The starting design was a nanobody of 116 residues, set against the strands and adjoining loops of a bacterial ACT domain-containing protein.

Target sequence: MAFRIRRVEYFYATVQDQPGEGYKLLSLLADLGINLLAFTAIPVGPLRTQLTLFPEDSGKMESEVKKSGLVLDGPHRALLVQGDDELGALATVHERLYEANVNVYASSAVTDGRGNYGYILYVRPEEYERAATALEV

Starting binder: EVKLVESGGGLVQPGGSLRLSCAASGSSERFNIMGWYRQTPGKQRDLVADIDLSGSTNYGDSVKGRFTISRDNTKNTVYLQMNSLKPEDTAVYYCYGYLGPGRDYWGQGTQVTVSS

All structures and binding outcomes here were computed predictions, not measurements. Numbering runs sequentially along each chain, and residues are the binder's unless assigned to the target.

In CDR2, Asp50 and Asp52 formed salt bridges with target Arg48. In CDR1, Asn32 lay against target Tyr12 and Asp73, while Tyr98 of CDR3 met target Val44 and Gln50. Each candidate was built on the best design so far, the incumbent, and compared with it.

The first candidate had serine in place of Ile33 and asparagine in place of both Asp50 and Asp52. All three had touched target Arg48, and Ile33 also target Thr14 and Val44. This binder was predicted to bind far less avidly than the start. No reliable pose emerged, but removing both charges facing the arginine was a plausible cause.

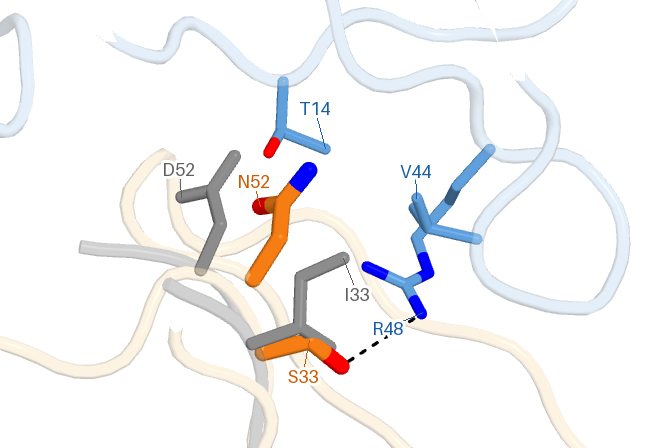
Asparagine in place of Asp52 and serine in place of Ile33, with old side chains gray, new ones orange, and target Thr14, Val44 and Arg48 blue. Dashes in these pictures mark polar contacts in a single prediction; only those that persist from model to model count as bonds in the text.

Next came asparagine in place of Arg30, which grazed target Asp73, and tyrosine in place of Asp50, a partner of target Arg48. The pair produced much weaker predicted binding. The complex could not be modeled with confidence, although a salt-bridging carboxylate had again been removed.

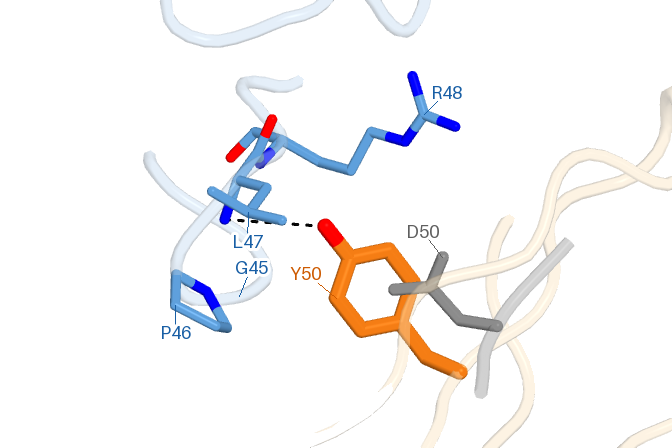
Tyrosine in place of Asp50, near target Gly45, Pro46, Leu47 and Arg48.

The third candidate carried valine in place of Asn58, leucine in place of Tyr98 and asparagine in place of Leu99. Asn58 and Tyr98 had hydrogen-bonded to target Gln16 and Gln50, respectively, and Leu99 had brushed target Tyr12. Its computed affinity was about unchanged, and the incumbent stayed. Both bonds disappeared, but Val58 rested on target Leu47 and Arg48, and Asn32 bonded to target Gln50, perhaps in compensation.

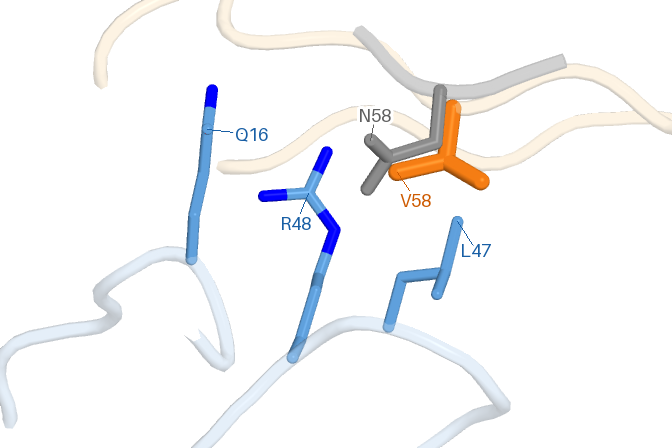
Valine in place of Asn58, near target Gln16, Leu47 and Arg48.

Phenylalanine was then tried in place of Leu53, which leaned on target Asp73. This binder was expected to bind far more avidly and became the incumbent. The ring spread across target Val71, Leu72 and Asp73, probably burying more of that loop than leucine could. Elsewhere, Glu29 reached target Pro125 and Asn32 bonded to target Gln50.

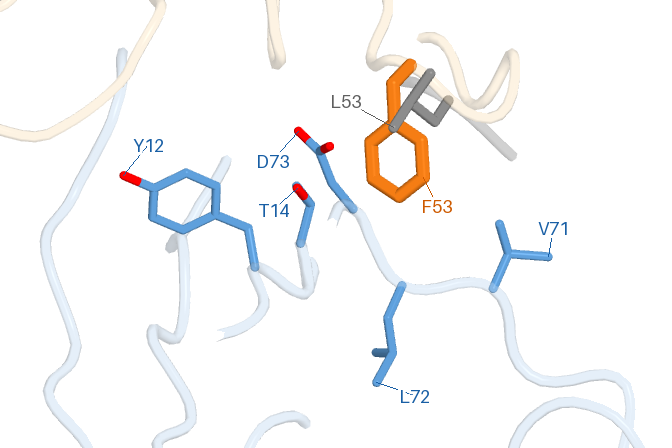
Phenylalanine in place of Leu53, near target Val71, Leu72 and Asp73.

The fifth candidate had valine in place of Leu99 and histidine in place of Gly100, both originally skimming target Tyr12. The substitutions produced much weaker predicted binding. His100 engaged target Tyr10, Tyr12 and Thr52, but Val99 made no lasting contact and Phe53 left target Val71 and Leu72. The new CDR3 contacts may have come at CDR2's expense.

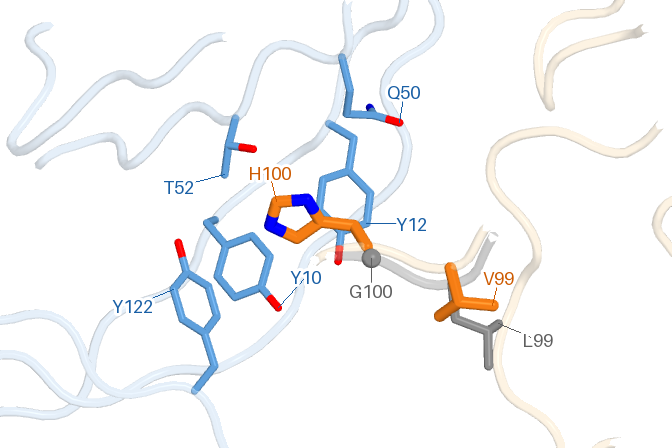
Histidine in place of Gly100 and valine in place of Leu99, near target Tyr10, Tyr12 and Thr52.

Aspartate in place of Asn32 altered a residue that touched target Tyr12 and hydrogen-bonded to target Gln50 and Asp73. The result was a large loss in computed affinity. Asp32 bonded to target Thr14 instead, and Phe53 lost part of its packing. A carboxylate cannot donate hydrogen bonds as an amide does, and target Asp73 probably repelled it.

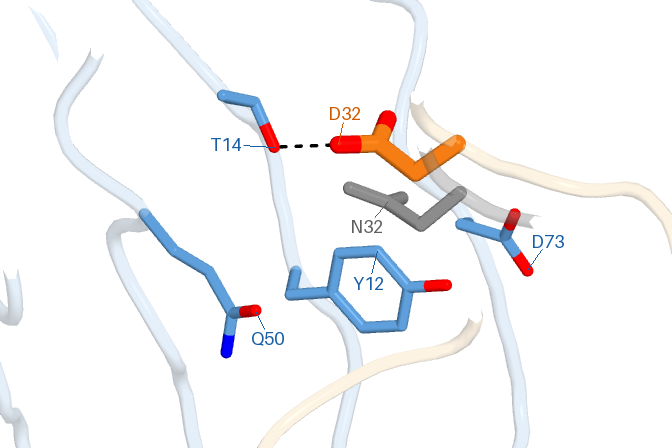
Aspartate in place of Asn32, near target Tyr12, Thr14, Gln50 and Asp73.

The seventh candidate put leucine in place of Phe53, which covered target Val71 through Asp73, and valine in place of the binder's Tyr105, which grazed target Arg124. It was predicted to bind far less avidly. Leu53 reached only target Asp73, and Val105 had no stable partner. Losing the ring was the likelier cause, given the fourth candidate.

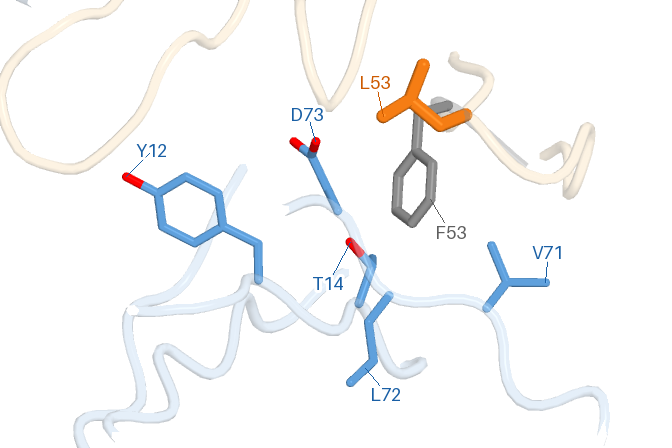
Leucine in place of Phe53, near target Val71, Leu72 and Asp73.

Serine in place of Glu29, glutamine in place of Asn32 and isoleucine in place of Phe53 came together. On the target, Glu29 had touched Pro125 near the like-charged Glu126, Asn32 had bonded to Gln50 and Asp73, and Phe53 had covered the Val71 loop. The trio produced much weaker modeled binding. Ser29 scarcely reached target Pro125, Gln32 lacked the bond to target Gln50, and Ile53 met only target Asp73, so several losses may have added up.

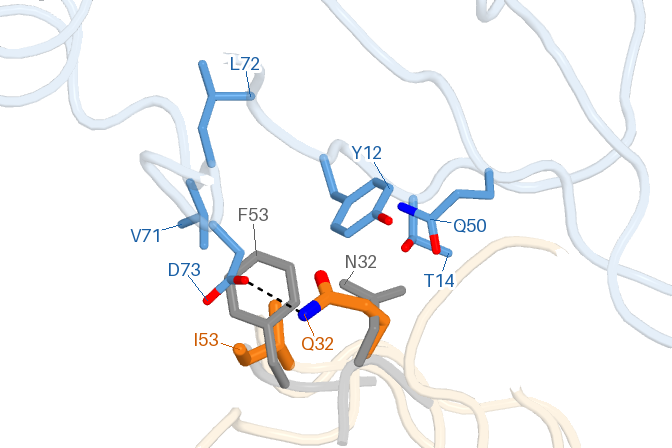
Glutamine in place of Asn32 and isoleucine in place of Phe53, near target Gln50, Val71 and Asp73.

The ninth candidate had only glutamine in place of Asn32 and isoleucine in place of Phe53, both neighbors of target Asp73. It showed a loss in computed affinity. The new residues made the same contacts as in the eighth candidate, so the milder penalty suggested that Glu29 was useful despite the nearby negative charge.

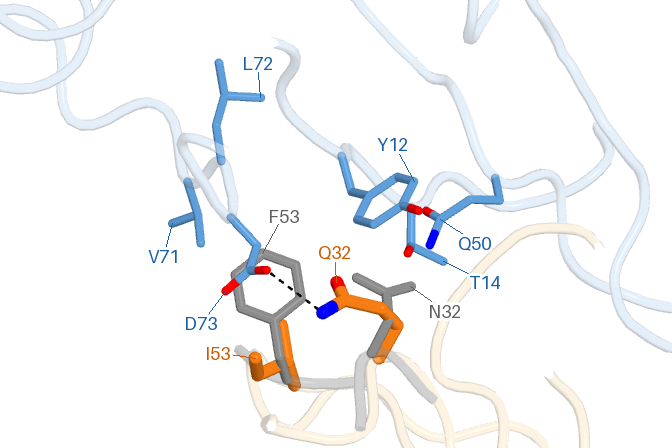
Glutamine in place of Asn32 and isoleucine in place of Phe53, near target Tyr12, Gln50, Leu72 and Asp73.

The tenth combined threonine in place of Ser28, arginine in place of Tyr98 and histidine in place of Gly100. Ser28 had lacked a steady partner, Tyr98 had met target Val44 and Gln50, and Gly100 had brushed target Tyr12. This binder was expected to bind more avidly and became the incumbent. Arg98 kept tyrosine's partners and added a hydrogen bond to the backbone of target Pro43. His100 bonded to target Tyr12 and lay against target His76 and Tyr105. Thr28 remained free, so the CDR3 pair probably mattered most, though their shares could not be separated.

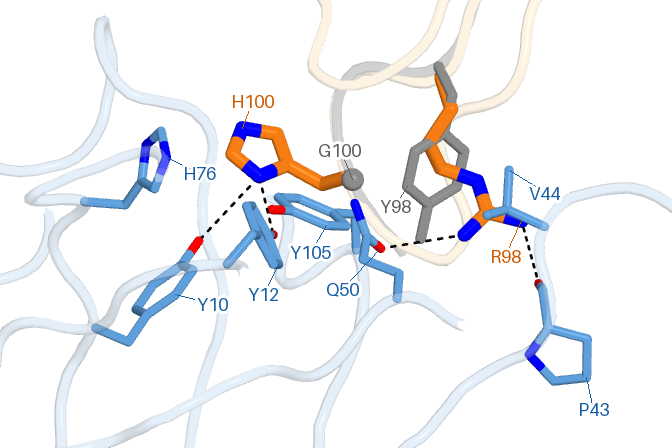
Arginine in place of Tyr98 and histidine in place of Gly100, near target Tyr12, Pro43, Val44 and Gln50.

Valine was next put in place of both Ile33, then touching target Thr14 and Val44, and Leu99, still skimming target Tyr12. The pair produced tighter predicted binding and was carried forward. Val33 sat against target Val44 and Arg48, while Val99 made backbone hydrogen bonds with target Tyr12 and Gln50, possibly reflecting a closer fit. Val99 with His100 had fared badly in the fifth candidate, so their value apparently depended on neighbors such as Arg98 or Val33.

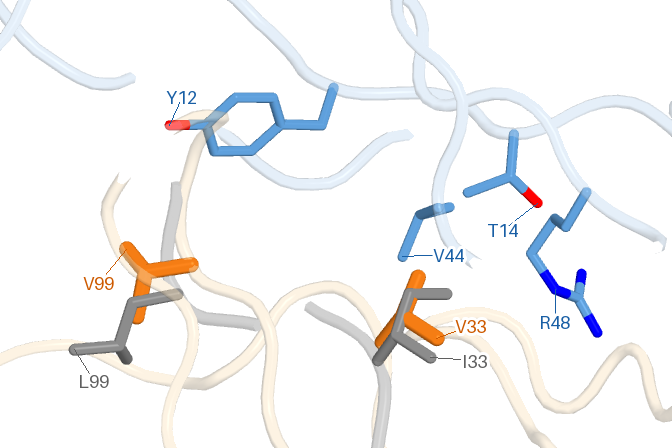
Valine in place of Ile33 and Leu99, near target Tyr12, Thr14, Val44 and Arg48.

The twelfth candidate had leucine in place of Ser56, which hydrogen-bonded to target Arg48, and methionine in place of Arg98, which bonded to target Pro43 and Gln50. Computed affinity fell sharply. Leu56 kept only a backbone bond, and Met98 packed against target Val44 and Gln50 without bonding. Nonpolar bulk seemingly could not replace the polar groups at one or both sites.

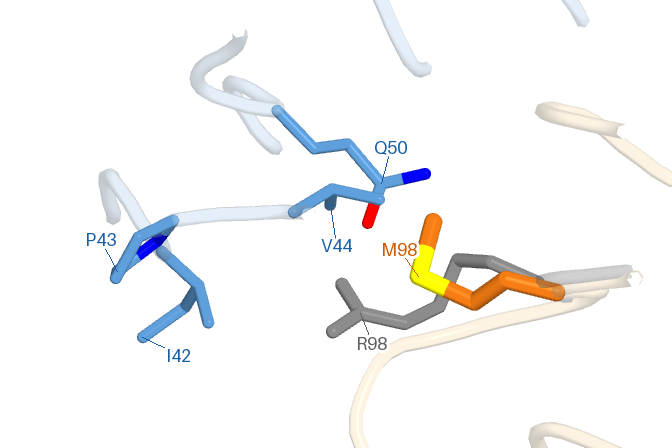
Methionine in place of Arg98, near target Ile42, Pro43, Val44 and Gln50.

Asparagine in place of Arg98 changed only the residue spanning target Pro43, Val44 and Gln50. This binder was predicted to bind far less avidly. Asn98 touched just target Val44, and Asn32 lost its bonds to target Gln50 and Asp73. Although polar, asparagine was probably too short to stand in for arginine.

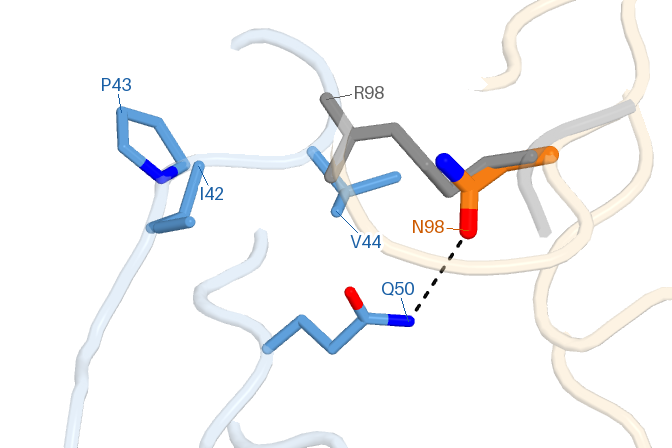
Asparagine in place of Arg98, near target Ile42, Pro43, Val44 and Gln50.

Another candidate carried tyrosine in place of Asn32, arginine in place of Phe53 and asparagine in place of Val99. The old residues had together engaged target Tyr12, Gln50 and Val71 through Asp73. The substitutions produced much weaker modeled binding. Tyr32 packed broadly and Arg53 formed a salt bridge with target Asp73, but these gains apparently did not offset losses that included the phenylalanine's packing and the backbone bonds of Val99.

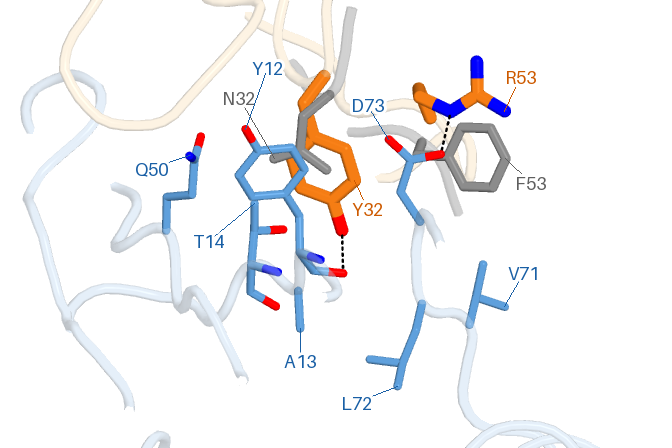
Tyrosine in place of Asn32 and arginine in place of Phe53, near target Tyr12, Thr14, Val71 and Asp73.

Isoleucine was tried in place of His100, which nestled among target Tyr12, Tyr105 and Tyr122 and hydrogen-bonded to the first. The result was a loss in computed affinity. Ile100 touched the same tyrosines without the bond, suggesting that histidine's polar ring offered more than bulk.

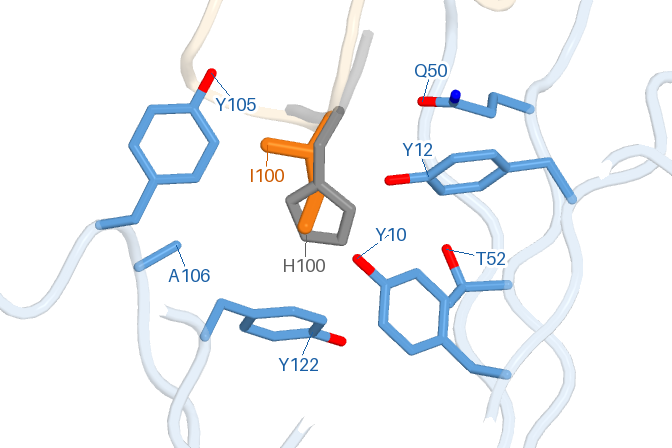
Isoleucine in place of His100, near target Tyr12, Tyr105 and Tyr122.

The best design was therefore the eleventh candidate, carrying Thr28, Val33, Phe53, Arg98, Val99 and His100. Its interface was modeled with confidence, and its predicted binding far exceeded that of the start.

Final binder: EVKLVESGGGLVQPGGSLRLSCAASGSTERFNVMGWYRQTPGKQRDLVADIDFSGSTNYGDSVKGRFTISRDNTKNTVYLQMNSLKPEDTAVYYCYGRVHPGRDYWGQGTQVTVSS

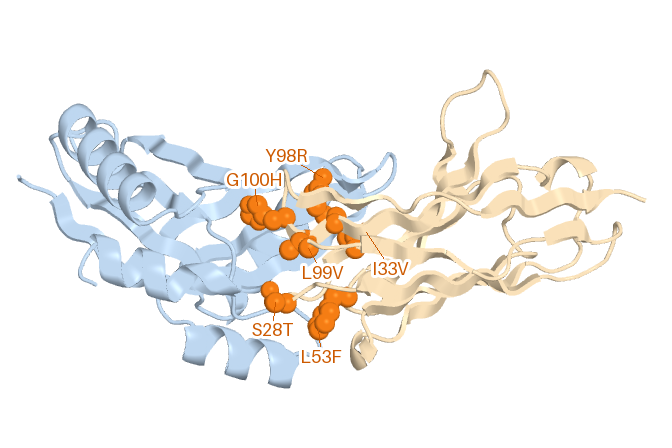
The whole final complex, with the target pale blue, the binder pale orange and side chains differing from the start as orange spheres.

Against this target, the predictions favored aspartates at binder positions 50 and 52 facing target Arg48, an aromatic ring at 53 over the target's Val71 loop, and a short, neutral amide at 32. In CDR3 they favored a long hydrogen-bond donor at 98 and a polar ring at 100 among the target's tyrosines, accompanied by compact valines at 99 and at 33 in CDR1. They disfavored designs that removed the aspartates or the phenylalanine, placed a negative charge at 32 beside target Asp73, or exchanged Arg98 or His100 for side chains that lost their hydrogen bonds.